Designing a minibinder against an IS3 family transposase

The target is an IS3 family transposase from Bacillales, possibly a single domain of it.

Target sequence: MDSVPQSKRFAIVNDLVNQGYSILLLCHLAKVSRSGYYRWMKRQAITSPKQLEDEQVKEKIAECFHKVRGIYGYRRIKVWIEKKYEQHINRKRIHRLMKVMGFKRSFARKGLITAKKKRT

Starting binder: SEEEEREHKKIIKIWDRNMALGNAIFAKAKKEKSSKKIREYRDEFKKLLKSFVEQMKGINADPAVLKIAGVLGEGRLNDYEALIKEAEEAEAAQ

Folding the sequences together gives this model.
Amino acid sequence: MDSVPQSKRFAIVNDLVNQGYSILLLCHLAKVSRSGYYRWMKRQAITSPKQLEDEQVKEKIAECFHKVRGIYGYRRIKVWIEKKYEQHINRKRIHRLMKVMGFKRSFARKGLITAKKKRT
Amino acid sequence: SEEEEREHKKIIKIWDRNMALGNAIFAKAKKEKSSKKIREYRDEFKKLLKSFVEQMKGINADPAVLKIAGVLGEGRLNDYEALIKEAEEAEAAQ
Repeated sequence: MDSVPQSKRFAIVNDLVNQGYSILLLCHLAKVSRSGYYRWMKRQAITSPKQLEDEQVKEKIAECFHKVRGIYGYRRIKVWIEKKYEQHINRKRIHRLMKVMGFKRSFARKGLITAKKKRT
Repeated sequence: SEEEEREHKKIIKIWDRNMALGNAIFAKAKKEKSSKKIREYRDEFKKLLKSFVEQMKGINADPAVLKIAGVLGEGRLNDYEALIKEAEEAEAAQ
């Protein structure tokens, strides 16, 4: 049984390779292949920047969503964020992240809802 | 270099032997139902780790070897703690 996940093994190998130690030795000791290590490195570079960016956008979505008590859909959240942070964010990205976060627009139905008709 | 390769071969030989010994101790612990006996195997593994560190220091192994050993050793110790917890829960349910 091997309790240390492969990703943690690759991370320690990467740290030590960056310090100048032999990749061949390190991969043997960590029981990972060199090809697996290189593939892991490519995934980190592609996924890690995108994940970091997504987490930052999630924080801004949550700020807006809670401040307006869930009444904005993703289009109005986009406008709010772009205005406050002076930053362009793709509308489809906001829609996807709201789904991931479980945020659904709340419909406040008790009064006249003409503003609701204009959302989209 | 030939010197670097010879050094690496020494490290690998000691490493592989101690890994096999550590895996054998853990295999026994996995079959064990008594939390007390699993703790005895964990303590045996700790002694193996100490002996391994001394062996590596004796050949002046690169510090990277000890760093990897630390990560993997800590992981195995966590495995022992999980087995112990499972055994204690089963004992309490009896």

All structures and outcomes here are computed predictions that no experiment has tested.

Step 1. Problem: In the starting binder, F26 rests against target M1, while D79 touches target M1 and S3 and hydrogen-bonds to S3. Claim: the F26M+D79N variant and the starting design are predicted to bind about equally. True or false? Solution: False; the variant is predicted to bind worse. N79 keeps the bond to target S3, but neither new residue holds target M1. Losing that nonpolar contact may be the cost. The starting design remains the running best.

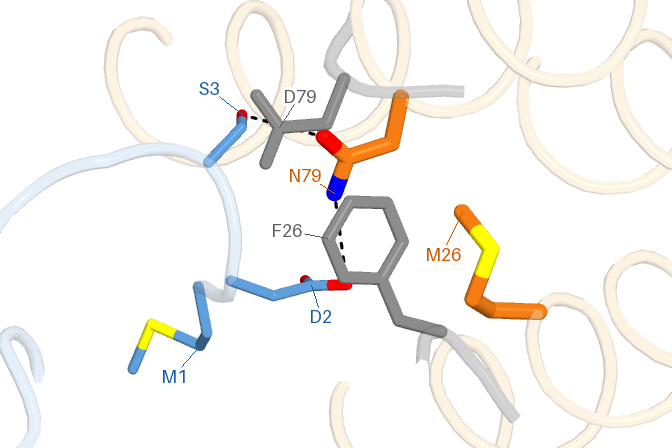
F26M+D79N near target M1, D2 and S3, with old side chains in gray, new ones in orange and target residues in blue. Here and below, any dashes link polar atoms that lie close in one sampled model; the discussion ignores those that don't recur across predictions.

Step 2. Problem: Binder W15 lies against target L29 and hydrogen-bonds to its backbone, and the backbone of binder G75 bonds to target S3. What happens to predicted binding with W15I+G75Y? Solution: It deteriorates sharply, and the pair is dropped. The variant has no reliable placement on the target. Isoleucine cannot donate tryptophan's hydrogen bond, and tyrosine may crowd the close approach that glycine allows, so either could be responsible.

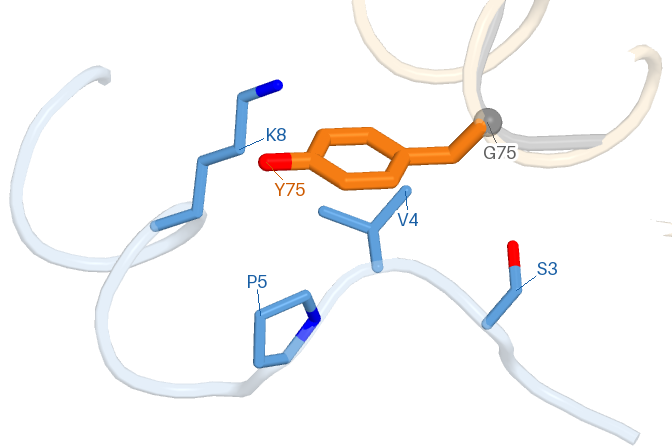
G75Y, with the variant laid onto the earlier design's pose, beside target S3, V4, P5 and K8.

Step 3. Problem: Binder W15 meets target L29, and binder A64 sits against target L16 and Y21. True or false: W15Y+A64Y is expected to outperform the running best. Solution: False; they tie, and the running best stays. Y15 preserves the packing and the backbone bond at target L29, while Y64 also reaches target L25 and L26. Binder D16 and M19 pick up target K31, and binder D62 leaves target Y21. Tyrosine seems able to stand in for tryptophan, but the wider contact brings no net gain.

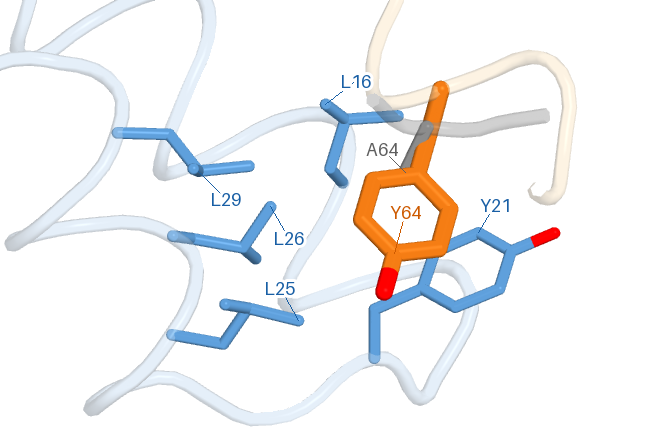
A64Y among target L16, Y21, L25, L26 and L29.

Step 4. Problem: Binder D62, on helix 3, touches target Y21. Is any binding penalty predicted from D62R? Solution: Yes, a large one, so the mutation is not kept. R62 still touches target Y21, and the contacts do not explain the loss. In this design, a long, positive side chain may alter how the start of the helix meets the target.

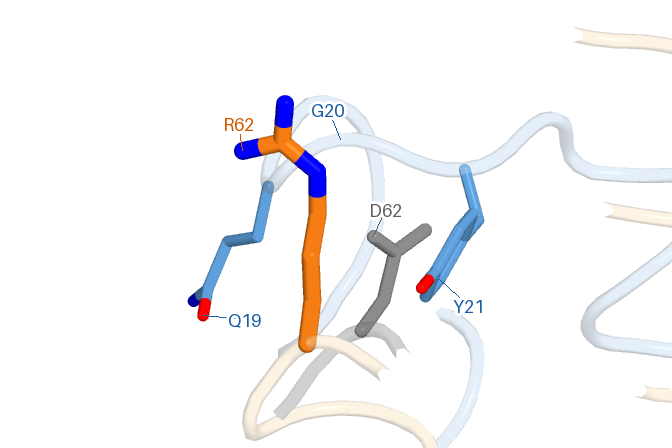
D62R beside target Q19, G20 and Y21.

Step 5. Problem: Binder N23, on helix 1, makes no lasting contact with the target. Claim: the N23D variant and the running best bind about equally in the model. True or false? Solution: True, and the running best is unchanged. D23 only grazes target K31. Opposite charges attract, but a fleeting encounter at the wet edge of an interface is probably worth little.

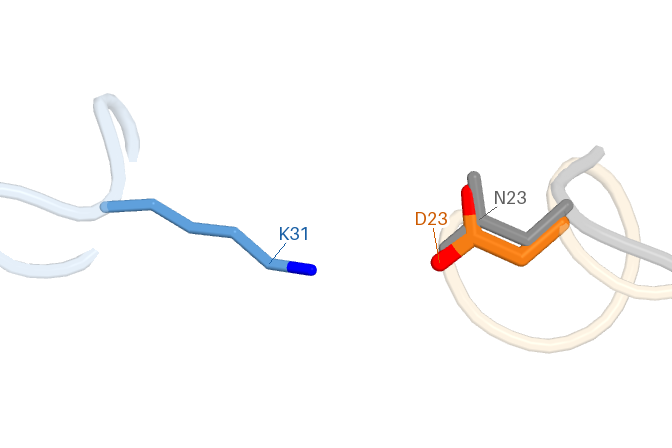
N23D and target K31.

Step 6. Problem: Binder I12 lies against target L25 and H28, and binder W15 both touches and hydrogen-bonds to target L29. What happens to modelled binding with I12L+W15F? Solution: It deteriorates, and the pair is set aside. L12 keeps the old contacts and adds target L29. F15 still touches L29 but has no donor for its backbone. That missing bond is a plausible cause, although the change of shape at binder position 12 could also contribute.

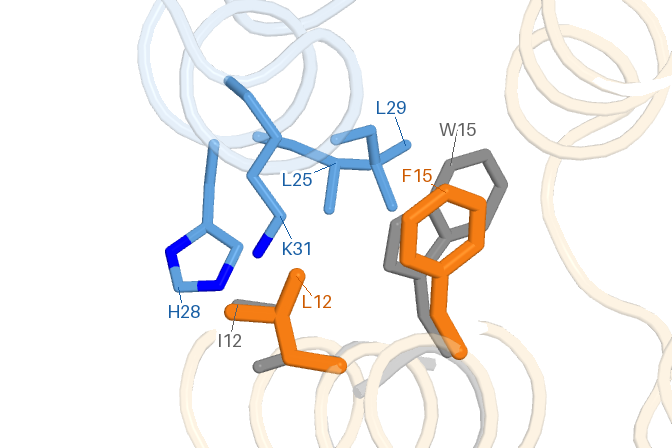
I12L+W15F with target L25, H28, L29 and K31.

Step 7. Problem: Binder I59 sits in a loop before helix 3, without steady target contact. True or false: I59F is predicted to outperform the running best. Solution: True, and the variant becomes the running best. F59 does not hold the target either, but binder K67 now lies against target L16, and binder D62 leaves target Y21. The effect is probably indirect, with the aromatic ring perhaps adjusting how the loop positions helix 3.

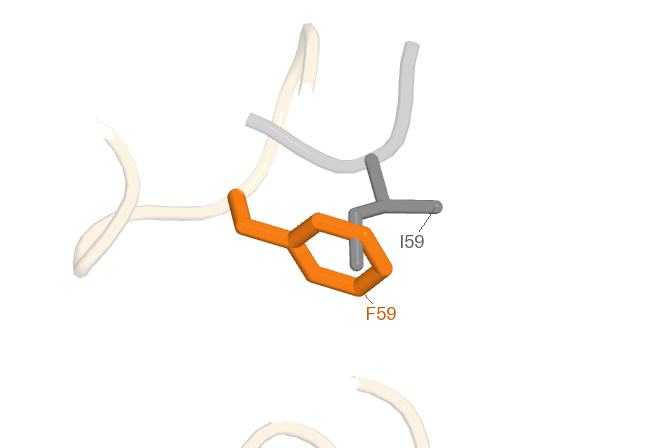
I59F, with the old binder laid onto the new pose and no target residue near enough to draw.

Step 8. Problem: Binder A64 touches target L16 and Y21, while binder R76 has no regular partner on the target. Is any penalty expected from A64E+R76H? Solution: Yes, a severe one, and neither mutation is kept. The model finds no convincing bound arrangement. Pressing a charged glutamate against a largely nonpolar patch is the likelier problem, though R76H is not tested alone.

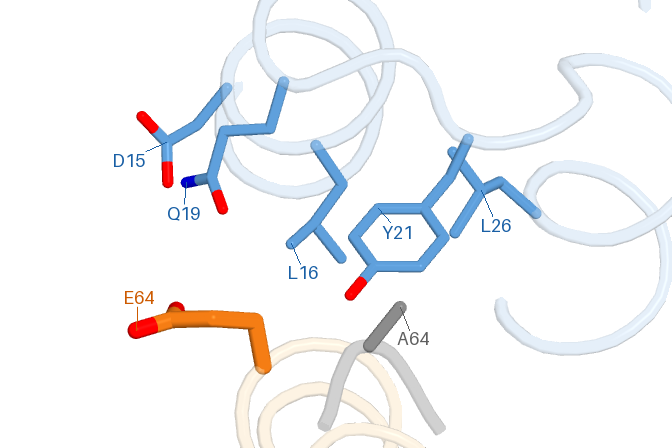
A64E near target D15, L16, Q19, Y21 and L26.

Step 9. Problem: Binder A24, on helix 1, lies outside the interface. Claim: the A24K variant and the running best are predicted to bind about equally. True or false? Solution: True, so the running best stands. K24 also stays clear of the target, which probably explains the tolerance. Elsewhere, binder K67 forms a salt bridge with target D15, to no evident benefit.

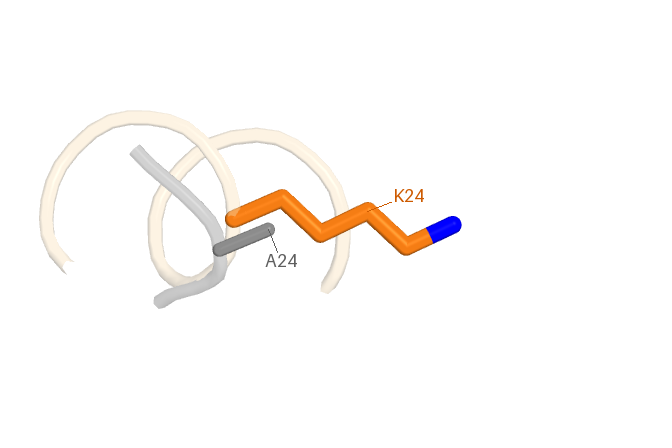
A24K, with no target residue close enough to show.

Step 10. Problem: Binder E4, near the start of helix 1, has no steady target contact. What happens to computed binding with E4M? Solution: It stays level, and the mutation is not adopted. M4 finds no partner, so its nonpolar side chain apparently has nothing on the target to cover. Binder K67 trades its contact with target L16 for a salt bridge to target D15.

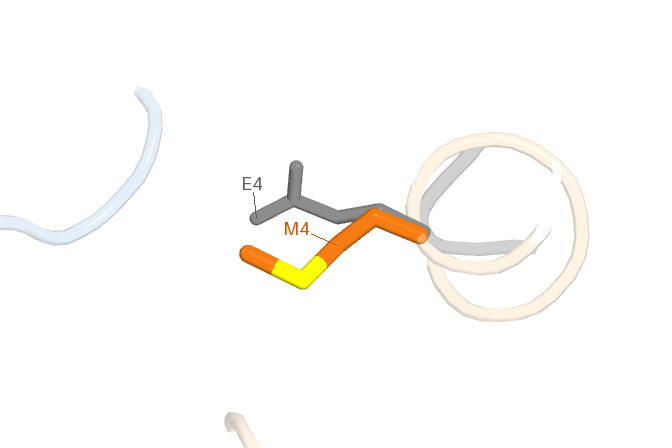
E4M, with no target residue within drawing range.

Step 11. Problem: Binder K67, on helix 3, leans against target L16. True or false: K67S would outperform the running best in predicted binding. Solution: False; the two tie, and K67 stays. The much shorter S67 still touches target L16. This suggests that neither lysine's length nor its charge is essential here.

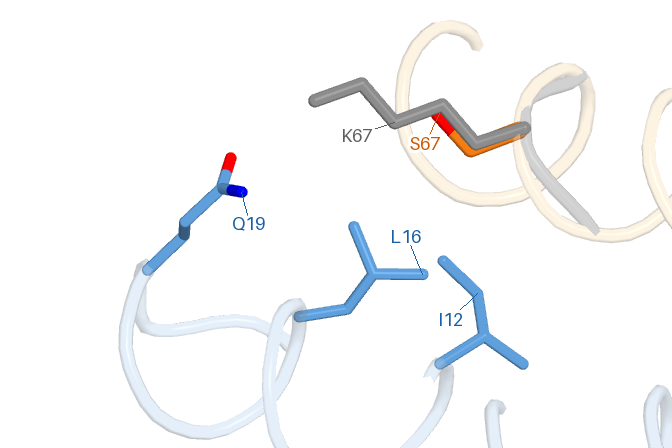
K67S beside target I12, L16 and Q19.

Step 12. Problem: Binder A64 and K67 both touch target L16, and A64 also meets target Y21. Is any penalty predicted from A64L+K67T? Solution: Yes, a heavy one, and the pair is discarded. The variant settles into no dependable binding position. Since position 67 accepts serine, suspicion falls on L64, whose branched shape may fit poorly. Threonine is not serine, however, and could share the blame.

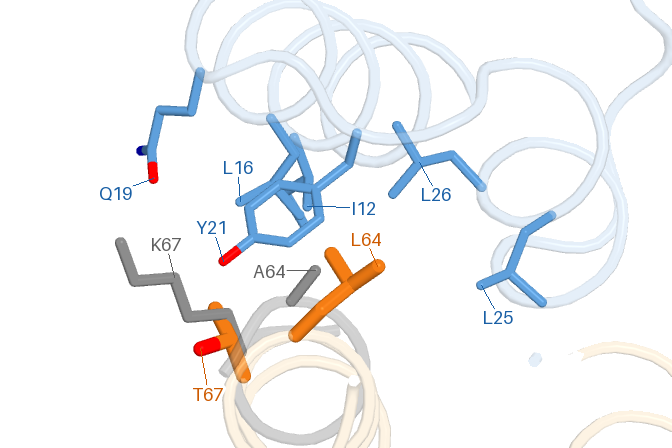
A64L+K67T with target I12, L16, Q19, Y21, L25 and L26.

Step 13. Problem: Binder A64 contacts target L16 and Y21, and binder L72 contacts target V4 and R9. Claim: A64G+L72M and the running best are expected to bind about equally. True or false? Solution: False; the variant is predicted to bind far worse and is dropped. M72 keeps leucine's partners, but G64 replaces alanine's packing with a backbone hydrogen bond to target Y21. Binder V71 loses target K8 and binder D79 loses target M1, though binder W15 gains a bond to the target L29 backbone. Glycine may loosen the helix and leave a gap, but its effect cannot be separated from methionine's.

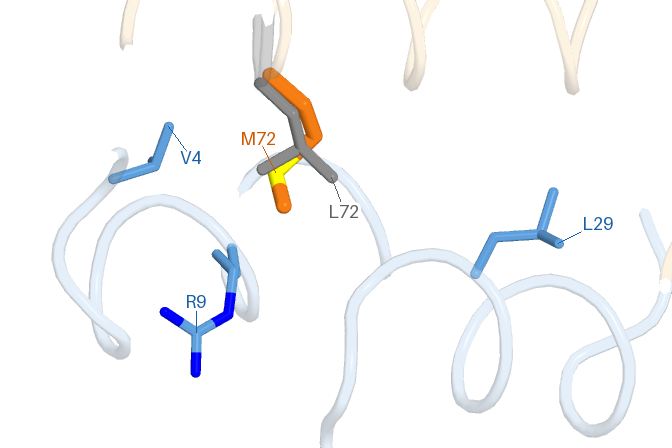
L72M near target V4, R9 and L29.

Step 14. Problem: Binder A64 again starts against target L16 and Y21, and binder L72 against target V4 and R9. What happens to predicted binding with A64D+L72Q? Solution: It falls steeply, leaving the running best in place. No trustworthy complex emerges. Both mutations put polar groups where nonpolar ones met the target, and shedding water from those groups probably goes unrewarded.

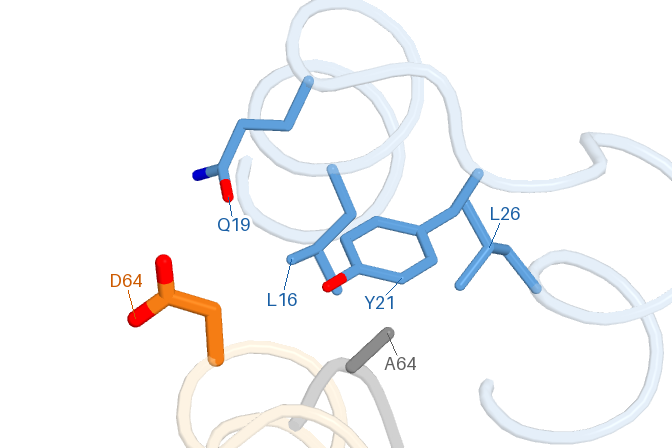
A64D, with the variant laid onto the earlier design's pose, near target L16, Q19, Y21 and L26.

Step 15. Problem: Binder N60, in the loop, only brushes target Y21, and binder D62 now has no steady target contact. True or false: N60K+D62R is predicted to outperform the running best. Solution: True, and both mutations join I59F in the new running best. K60 still just brushes target Y21 and R62 holds nothing, so the contacts do not explain the gain. D62R alone is very costly in step 4, where position 62 touches target Y21. Either F59 or K60 may change the setting enough to accommodate it.

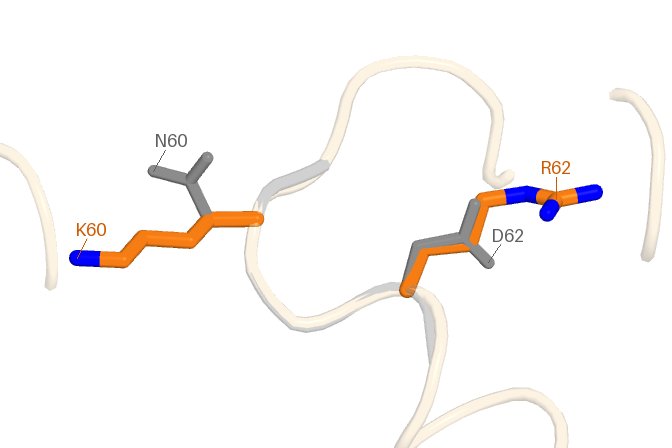
N60K+D62R, with no target residue near enough to appear.

Step 16. Problem: Binder I12 rests on target L25 and H28, and binder N23 makes only glancing contact with target M1. Is any penalty computed for I12T+N23L? Solution: None, and no bonus either, so the running best stays. T12 keeps target H28 but loses L25, while L23 remains marginal at target M1. Binder position 12 seems to tolerate a smaller branched residue, unless L23 offsets a loss.

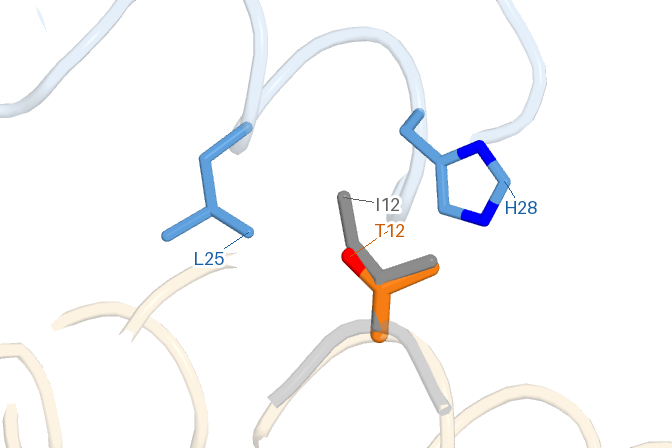
I12T beside target L25 and H28.

Step 17. Problem: On helix 3, binder I68 nestles among target L16, L26 and L29, and binder V71 touches target K8 and I12. Claim: I68M+V71T and the running best bind about equally in the model. True or false? Solution: True, and the pair is not carried forward. M68 keeps target L29 and swaps L16 and L26 for target I12 and A30. T71 keeps target I12 but loses K8. Flexible methionine appears to find alternative nonpolar packing, while threonine preserves valine's shape.

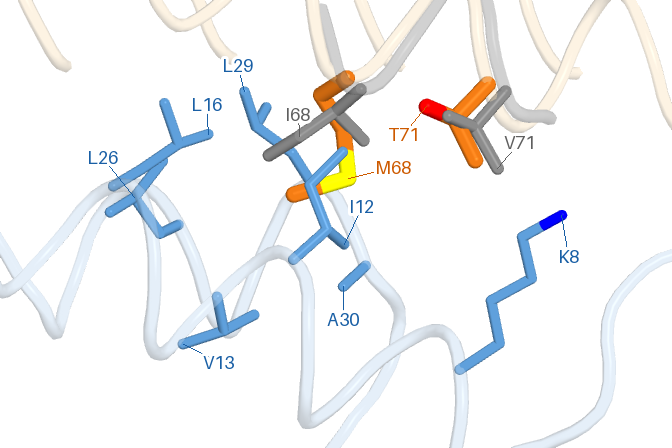
I68M+V71T among target K8, I12, V13, L16, L26, L29 and A30.

Step 18. Problem: Binder A64 sets its methyl group against target L16 and Y21. What happens to expected binding with A64M alone? Solution: It deteriorates greatly, and alanine stays. M64 keeps both partners and adds target L25 and L26, so more contact need not mean a better design. Size alone cannot be the reason, since tyrosine reaches the same residues in the tie at step 3. The site may be sensitive to shape, or W15Y and the earlier loop sequence may have helped tyrosine fit.

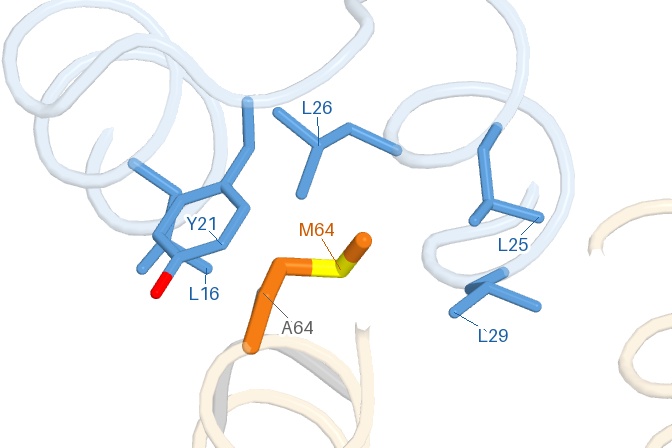
A64M among target L16, Y21, L25, L26 and L29.

Step 19. Problem: Binder I12 touches target L25 and H28, and binder I68 touches target L16, L26 and L29. True or false: I12L+I68Q is predicted to outperform the running best. Solution: False; it underperforms badly and is not kept. The model cannot place it on the target with confidence. A polar amide amid the target's leucines is the natural suspect, given that nonpolar methionine is tolerated there. However, I12L also appears in the loss at step 6 and may contribute.

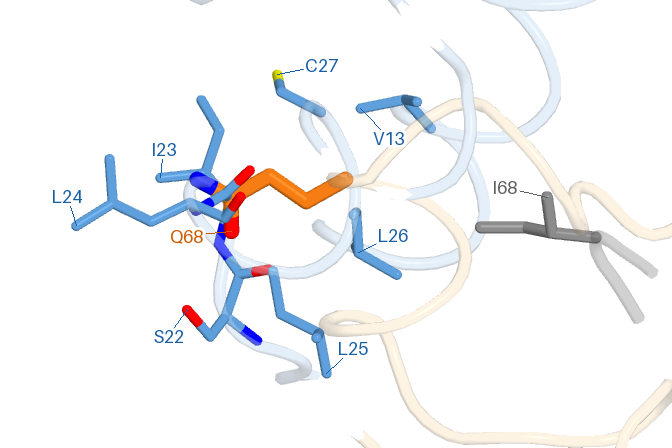
I68Q, with the variant laid onto the earlier design's pose, near target V13 and S22 through C27.

The best design overall comes from step 15 and carries I59F+N60K+D62R. It is predicted to bind far better than the starting design, with a confidently modelled interface.

Final binder: SEEEEREHKKIIKIWDRNMALGNAIFAKAKKEKSSKKIREYRDEFKKLLKSFVEQMKGFKARPAVLKIAGVLGEGRLNDYEALIKEAEEAEAAQ

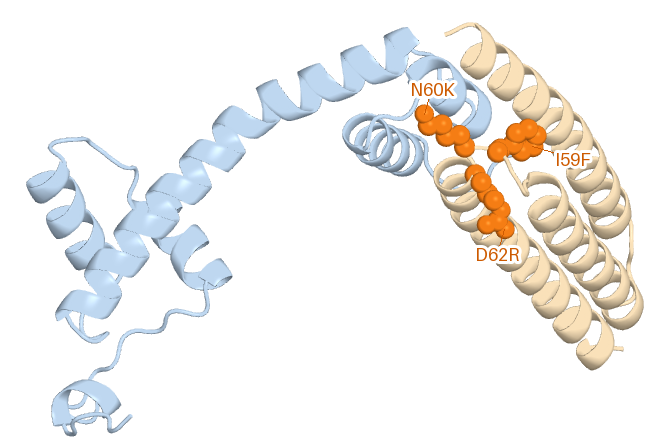
The whole final complex, with the target in pale blue, the binder in pale orange and the side chains that differ from the start as orange spheres.

For this target, the predictions favor a nonpolar binder face covering target L16, Y21, L25, L26 and L29. On binder helix 3, that means alanine at 64, valine at 65 and a hydrophobic residue at 68, where methionine can be tolerated in place of isoleucine. Binder V71 and L72 extend the face to target K8, I12 and V4, while G75 and D79 hydrogen-bond to target S3. Position 67 accepts lysine or serine.

On binder helix 1, H8 and I12 cover target L25, and D16 hydrogen-bonds to target H28. Position 15 favors tryptophan or tyrosine against target L29, although the final model shows no steady backbone bond there. The predicted gains come from binder positions 59, 60 and 62, which hardly touch the target, so the loop and the start of helix 3 deserve attention too.

The predictions argue against methionine at binder position 64 and against D62R without the accompanying loop mutations. With less certainty, because the evidence comes from paired mutations, they disfavor acidic residues, glycine or leucine at 64, glutamine at 68 or 72, bulk at 75, and giving up the contact with target M1 through F26M+D79N.